A glutamate on a surface loop is the landmark of this site on bacterial propanediol dehydratase, and three residues of our starting antibody Fv form hydrogen bonds to it. The structures here are all computed, and each change in binding is a model's prediction about the interface, not a measurement.

Target: MYVEQERPTVKIFFHEGPRSAALLRQIGFGLEEEGIPYEAVADSSEDEACGLAWNAARASQMEVGIGIDAGTVALHYAKLDRDRPLLKTAAASDSEEIRVIGTNAGRLVKKLPLKITESIVDKVVK

Starting antibody: VH: QVQLQQSDAELVKPGASVKISCKASGYTFTELNMHWVKQKPEQGLEWIGYIYPRTGDTKYNEKFKGKATLTADKSSSTAYMQLNSLTSEDSAVYFCKMGSSGYWGQGTTLTVSS VL: DIVMTQSQKFMSTSLGNRVSVTCKASQNIRNRLAWFQQKPGQSPKTLIYSASYRNSGVPDRFTGSGSGTDFTLTINNVQSEDLAEYFCQQDRSLPITFGGGTKLEIK

Backbone model:
């Protein structure tokens, strides 16, 4: 018997910065509460959270990705248009709003209704 | 409170090896790359490389391949840098750094004396 | 490798003045630039990350600006504790590279 392939995860692509550990911890709490595995990778290939999130979604077998730049946390799904992430919030948002991005990533994987906050509602409506 | 505590200053002879430690506290050690930087007064700051403590994966500045070896011990939250075949050019202050723009350790002065 | 150039090696100023420290990248690094402050006898401290975001605890008299290849750290109302060397760093591409530093003296 040999070890199975790596399990599918939600991917988080992020610019390294002083707040990275705190942001990753809160997002991780949200994903863990939904029971969804995730993997975070430092990445500088894209300028903005939207592009990072889209690349992360495309790298994810679960087709869900999160991108983090200095100002923004974005949730993306591989089947959306690159320029239209599902959700965005400010990186300076309180820990509850940051955690909700992880929760909604998990809910997206499970095809459950997303949790709504003031900042998320304005970003989703199109 | 994030803290990176480095090992004490070293005085060594040419040709020797040294291992500098960096003990992390105040954050989850496995979540961020640990970077190492060399500082000499006339040459400024040089990035040596990083290690990702969760996996042990490393990236090195080509200049330091064969000179530096980076390792990490997850159980003690400690990163290590070994420097081999020391010469006077290796005399410098060495820093560990949490992420590319995070907290810096206090520095470890290495003196290579003939 | 991306070369980071700080053309001003030394700068001297008086308390209360405004100073600008410049940094130029040899190629487009977008906003992937950090500024560090190193006071005599101390380790570096992060002031600015991602070109313009102030690190926690850094006074608002420190501001970062620029993108692409040309970046500036501006220090308004210079204080005596601002005596330090200032370095820029890019993390757009490996290897990570630093500017040569700018030493600020207060007279």
């Amino acid at each position: 018997m040999y070890v199975e392939q790596e399990r599918p995860t939600v991917k988080i692509f992020f610019h390294e910065g002083p707040r990275s550990a705190a942001l990753l911890r809160q997002i991780g709490f949200g994903l863990e509460e939904e029971g969804i595995p995730y993997e975070a990778v430092a990445d500088s290939s894209e300028d903005e959270a939207c592009g990072l999130a889209w690349n992360a979604a495309r790298a994810s077998q679960m087709e869900v990705g999160i991108g983090i730049d200095a100002g923004t946390v974005a949730l993306h799904y591989a089947k959306l248009d690159r320029d239209r992430p599902l959700l965005k919030t400010a990186a300076a948002s309180d820990s509850e709003e940051i955690r909700v991005i992880g929760t909604n990533a998990g809910r997206l994987v499970k095809k459950l209704p997303l949790k709504i906050t003031e900042s998320i509602v304005d970003k989703v409506v199109k | 409170q994030v803290q990176l505590q480095q090992s004490d200053a070293e005085l060594v002879k040419p040709g020797a090896s040294v291992k500098i430690s960096c003990k992390a506290s105040g954050y989850t050690f496995t979540e961020l790359n640990m970077h190492w930087v060399k500082q000499k007064p006339e040459q400024g700051l040089e990035w040596i490389g990083y290690i990702y403590p969760r996996t042990g994966d490393t990236k090195y500045n080509e200049k330091f391949k064969g000179k530096a070896t980076l390792t990490a011990d997850k159980s003690s939250s400690t990163a290590y840098m070994q420097l081999n075949s020391l010469t006077s050019e290796d005399s410098a202050v060495y820093f560990c750094k949490m992420g590319s723009s995070g907290y810096w350790g206090q520095g470890t002065t290495l003196t290579v004396s003939s | 490798d991306i070369v980071m150039t700080q053309s001003q090696k030394f700068m001297s100023t008086s308390l209360g003045n405004r100073v600008s420290v410049t940094c130029k990248a040899s190629q487009n690094i977008r906003n992937r630039l950090a500024w560090f402050q190193q006071k005599p006898g101390q380790s570096p401290k992060t002031l600015i990350y991602s070109a313009s975001y102030r690190n926690s605890g850094v006074p608002d008299r420190f501001t970062g600006s620029g993108s692409g290849t040309d970046f500036t750290l501006t220090i308004n109302n210079v204080q005596s504790e601002d005596l330090a060397e200032y370095f820029c760093q890019q993390d757009r591409s490996l290897p990570i590279t630093f500017g040569g530093g700018t030493k600020l003296e207060i007279k």

That glutamate is E16. Antibody residues are labelled HC (heavy chain) or LC (light chain) and numbered sequentially along each chain; unlabelled residues belong to the target. Each mutant is compared with the parent sequence, the best design so far.

## HC G99H and S101V

Q: HC G99 in CDR-H3 grazes E16, while HC S101 brushes E16, G17 and P18. Are HC G99H and S101V together predicted to strengthen or weaken the complex?

A: They weaken it sharply, and the model finds no convincing binding pose. Added bulk may crowd the loop, though neither mutation can be blamed individually.

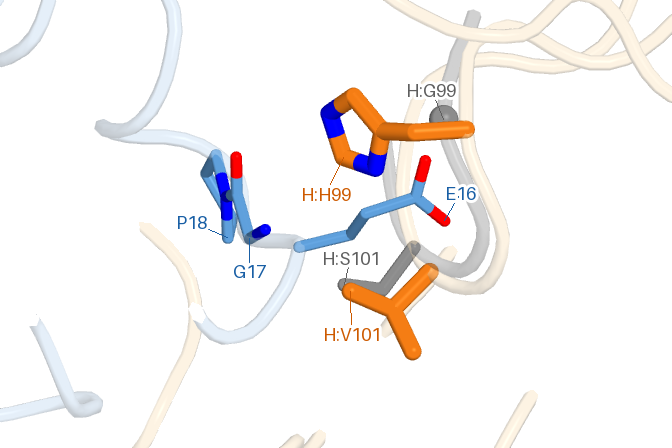
HC G99H and S101V beside target E16, G17 and P18, with old side chains gray, new ones orange and target residues blue. The close-ups each come from a single predicted structure, whose polar contacts are dashed; the discussion ignores those that don't recur across predictions.

## LC R30L

Q: LC R30 in CDR-L1 lies against D47 and forms a salt bridge with it. Which way, if any, does LC R30L move predicted binding?

A: Upward. Leucine gives up the salt bridge but rests against both E46 and D47, so the broader packing may outweigh the lost charge. This becomes the parent sequence.

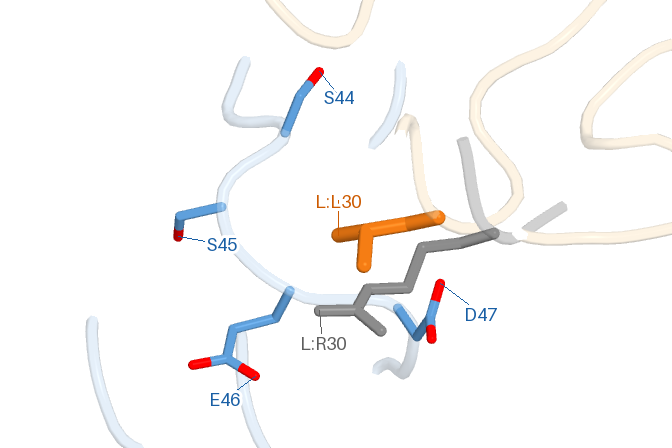
LC R30L beside target S44, S45, E46 and D47.

## LC L30I

Q: LC L30 touches E46 and D47. Does LC L30I compromise predicted binding?

A: Yes. Isoleucine touches only D47, and HC E31 loses L24, despite two new hydrogen bonds elsewhere. Branching close to the backbone may suit this spot poorly. Leucine stays.

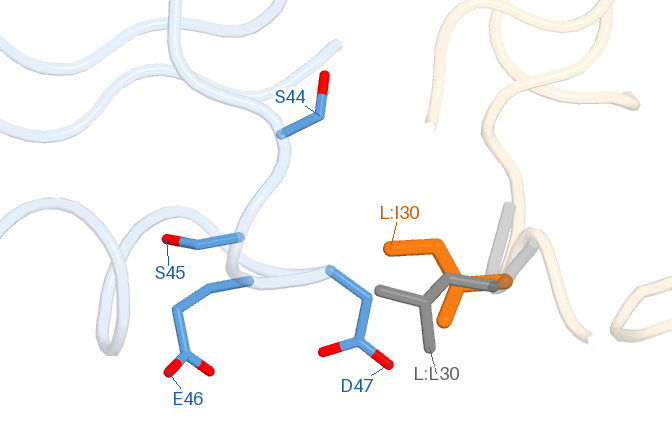
LC L30I with target residues S44 through D47.

## LC N31H

Q: LC N31 in CDR-L1 hydrogen-bonds to D47 through its backbone. Is LC N31H tolerated without loss of predicted affinity?

A: Yes, with affinity essentially unchanged. Histidine keeps that bond, adds another and packs against D47. The contacts don't explain why this brings no gain, and the parent sequence stands.

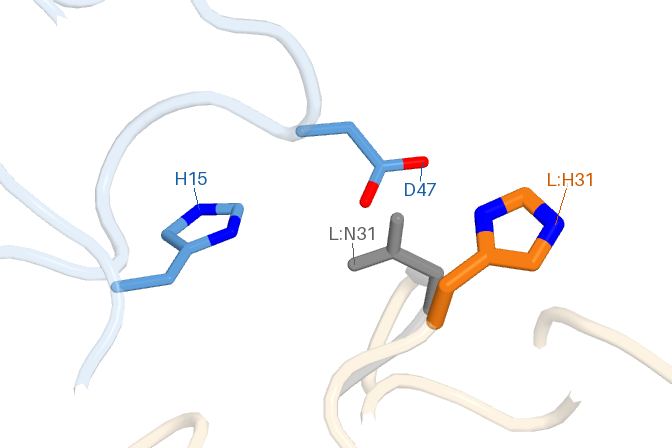
LC N31H near target H15 and D47.

## HC Y52R and LC L30K

Q: HC Y52 in CDR-H2 only skims A40, and LC L30 sits against E46 and D47. Do HC Y52R and LC L30K strengthen or weaken the modelled complex?

A: They strengthen it. HC R52 hydrogen-bonds to the backbone of A42, and LC K30 packs against D47. HC R54 settles against E39 and LC R92 forms a salt bridge with D47, though CDR-H1 loses contacts with A21 and a hydrogen bond to E16. Positive charge plausibly suits this acidic surface, but the credit cannot be divided. Both mutations carry forward.

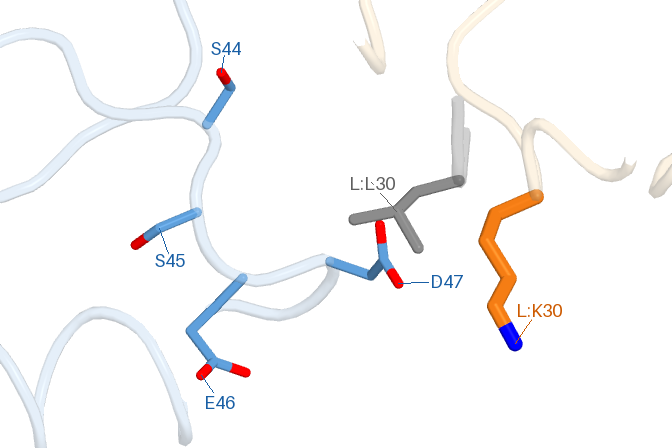
LC L30K alongside target S44, S45, E46 and D47.

## HC L32V and S101W

Q: HC L32 in CDR-H1 rests on F14, and HC S101 now hydrogen-bonds to the backbone of E16. In what direction do HC L32V and S101W move predicted binding?

A: Steeply downward. Valine touches A21 instead of F14, and tryptophan presses on E16 and G17 without serine's bond. HC R52 loses its bond to A42, and HC R54 its packing on E39. A shortened hydrophobic anchor, a crowded loop or both could be responsible.

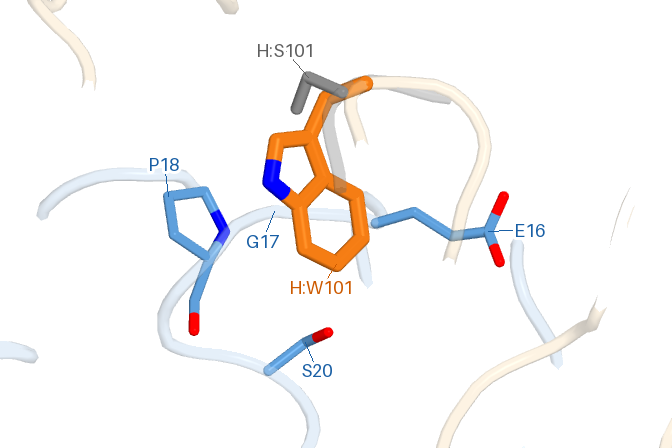
HC S101W near target E16, G17, P18 and S20.

## LC R32S

Q: LC R32 in CDR-L1 both packs against H15 and hydrogen-bonds to it. Does LC R32S compromise predicted binding?

A: It does. Serine makes no lasting contact with the target, probably because it is too short. A new salt bridge from LC K30 to D47 and restored packing on A21 fail to compensate.

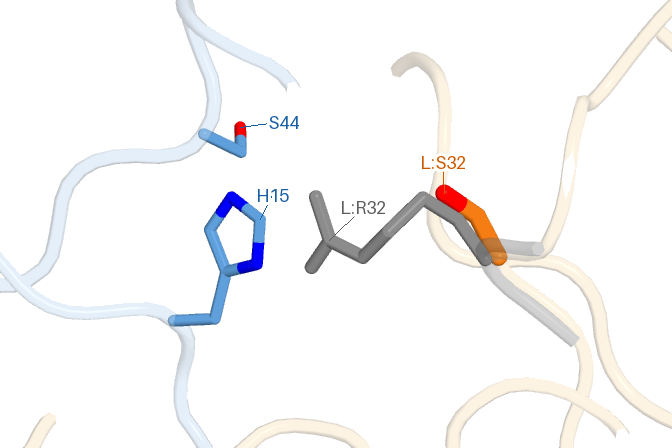
LC R32S with target H15 and S44.

## LC Y49T

Q: LC Y49, a framework residue, lies against P18 and A70. Is LC Y49T tolerated without loss of predicted affinity?

A: No, much affinity is lost. Threonine hardly reaches either residue, and the HC R52 bond to A42 and LC R92 salt bridge to D47 disappear. The broad aromatic ring likely covers the proline in a way a small side chain cannot.

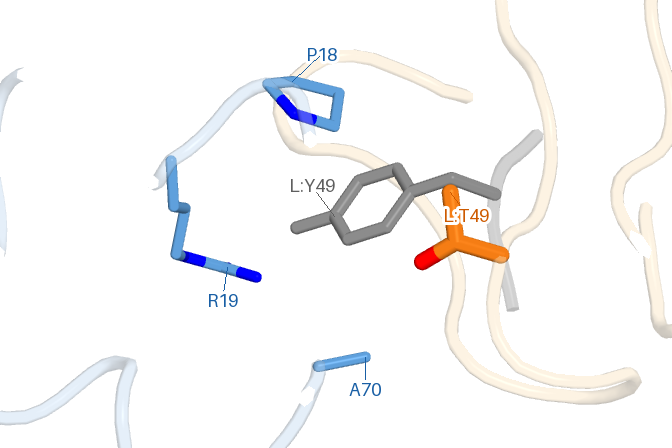
LC Y49T facing target P18, R19 and A70.

## HC E31H

Q: HC E31 in CDR-H1 touches the helix residue L24. Is HC E31H expected to strengthen or weaken the complex?

A: The prediction is a stronger complex. Histidine keeps L24 and also reaches Y38 on a strand, while HC Y27 and HC L32 regain A21. A largely neutral ring probably suits these hydrophobic neighbors better than a carboxylate. The mutation joins the parent sequence.

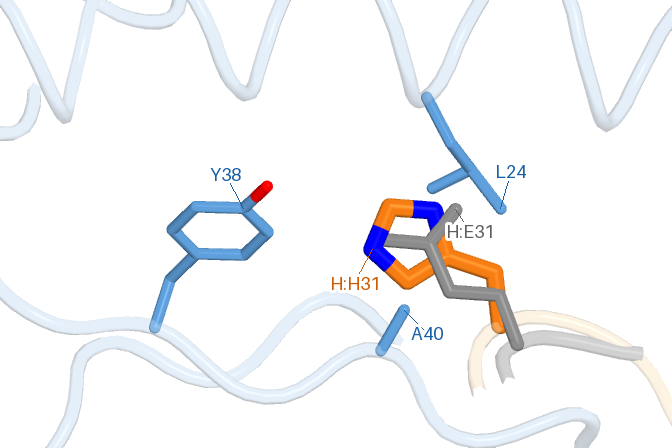
HC E31H beside target L24, Y38 and A40.

## HC H31L and S101V

Q: HC H31 spans L24 and Y38, and HC S101 bonds to the E16 backbone. Which way, if any, do HC H31L and S101V move predicted binding?

A: Downward. Leucine keeps only L24, and valine touches G17 without the hydrogen bond. HC R52 shifts from A42 to E39 and A40. Losing Y38 may matter, as may valine's bulk, but this mutant cannot separate them.

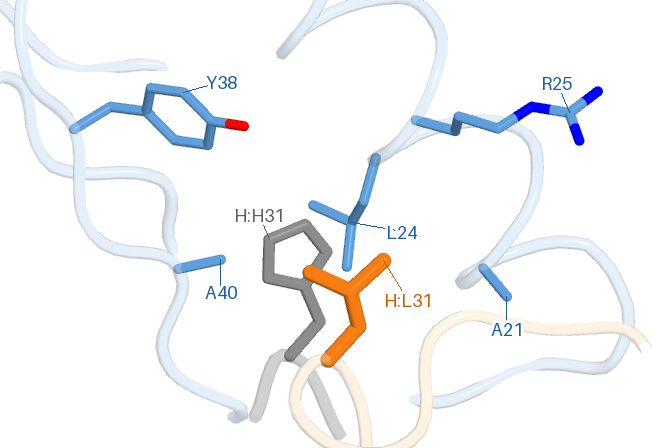
HC H31L among target A21, L24, R25, Y38 and A40.

## LC R32T

Q: LC R32 still holds H15 through packing and a hydrogen bond. Does LC R32T compromise predicted binding?

A: Yes, severely. Like serine, threonine has no steady hold on the target, and HC R52 also lets go of A42. Both substitutions suggest that reaching H15 takes a long side chain.

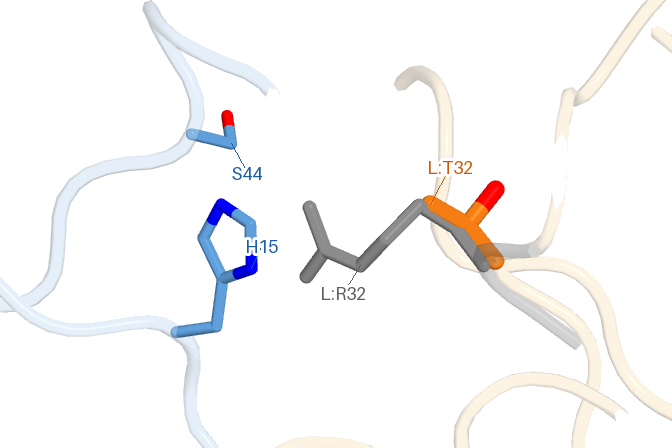
LC R32T near target H15 and S44.

## HC R54K

Q: HC R54 in CDR-H2 packs against E39 and forms a salt bridge with it. Is HC R54K tolerated without loss of predicted affinity?

A: Yes, affinity stays about level. Lysine keeps the packing but not the salt bridge. HC R52 takes over that pairing, which may cushion the change, and moves its hydrogen bond from A42 to A40. The parent sequence keeps arginine.

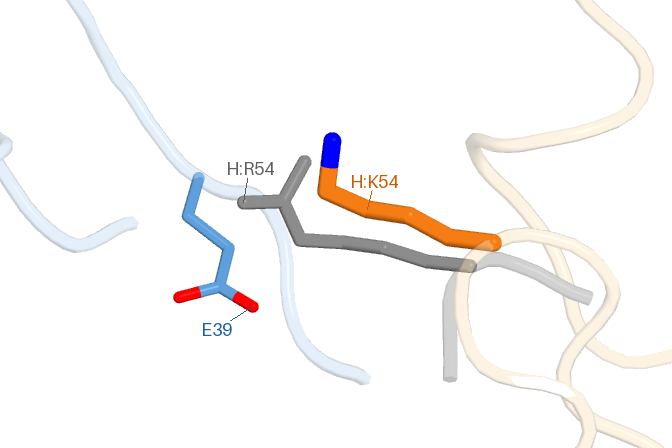
HC R54K next to target E39.

## HC S101A

Q: HC S101 hydrogen-bonds to the backbone of E16. Does HC S101A strengthen or weaken the modelled complex?

A: Neither. Alanine loses the bond and only brushes E16, G17 and P18, so the hydroxyl looks dispensable. Small size may matter more, although the larger replacements all came with a second mutation. Serine stays.

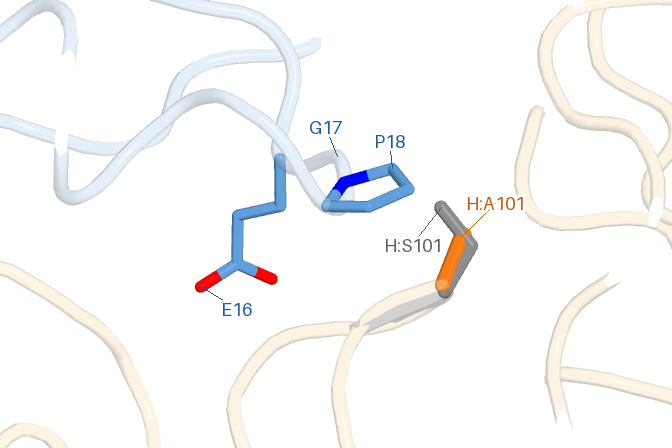
HC S101A beside target E16, G17 and P18.

## HC H31D and R52N

Q: HC H31 contacts L24 and Y38, while HC R52 bonds to the A42 backbone. In what direction do HC H31D and R52N move predicted binding?

A: Far downward. Aspartate touches only L24, asparagine has no stable target contact, and HC L32 loses A21. Both side chains are shorter, and the pair makes the antibody more negative near an acidic surface. Either mutation could drive the loss.

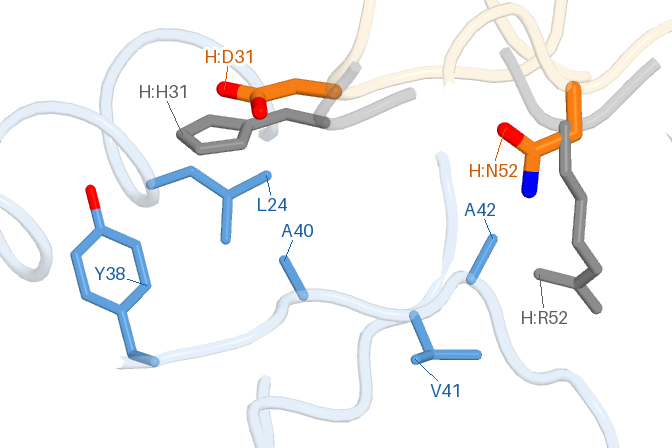
HC H31D and R52N with target L24, Y38, A40, V41 and A42.

## What the target wants

The best design carries HC E31H, HC Y52R and LC R30K. It has a confidently modelled interface and is predicted to bind far better than the start.

Final antibody: VH: QVQLQQSDAELVKPGASVKISCKASGYTFTHLNMHWVKQKPEQGLEWIGYIRPRTGDTKYNEKFKGKATLTADKSSSTAYMQLNSLTSEDSAVYFCKMGSSGYWGQGTTLTVSS VL: DIVMTQSQKFMSTSLGNRVSVTCKASQNIKNRLAWFQQKPGQSPKTLIYSASYRNSGVPDRFTGSGSGTDFTLTINNVQSEDLAEYFCQQDRSLPITFGGGTKLEIK

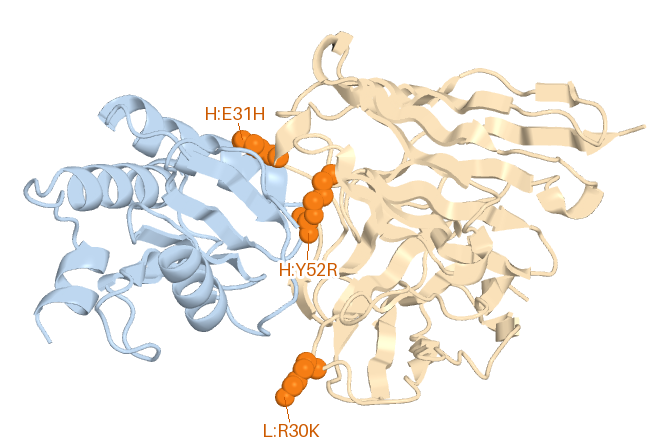
The whole final complex, with the target pale blue, the antibody pale orange and side chains that differ from the start as orange spheres.

The modelled interface centers on hydrogen bonds from HC N33, H35 and S100 to E16, though those positions remain untested. Around that core, the predictions favor a long arginine at LC 32 for H15, an aromatic tyrosine at LC 49 over P18 and A70, and histidine at HC 31 across L24 and Y38. HC L32 supplies hydrophobic contact with F14 and A21.

Along the acidic edges, they favor arginine at HC 52 paired with lysine at LC 30, and accept arginine or lysine at HC 54. Salt bridges are not always needed, since leucine beats arginine at LC 30. Serine or alanine suits HC 101.

The predictions argue against short side chains at LC 32 and LC 49, and against isoleucine at LC 30. More tentatively, because the evidence comes from double mutants, they discourage extra bulk at HC 99 and HC 101, valine at HC 32, leucine or aspartate at HC 31, and asparagine at HC 52.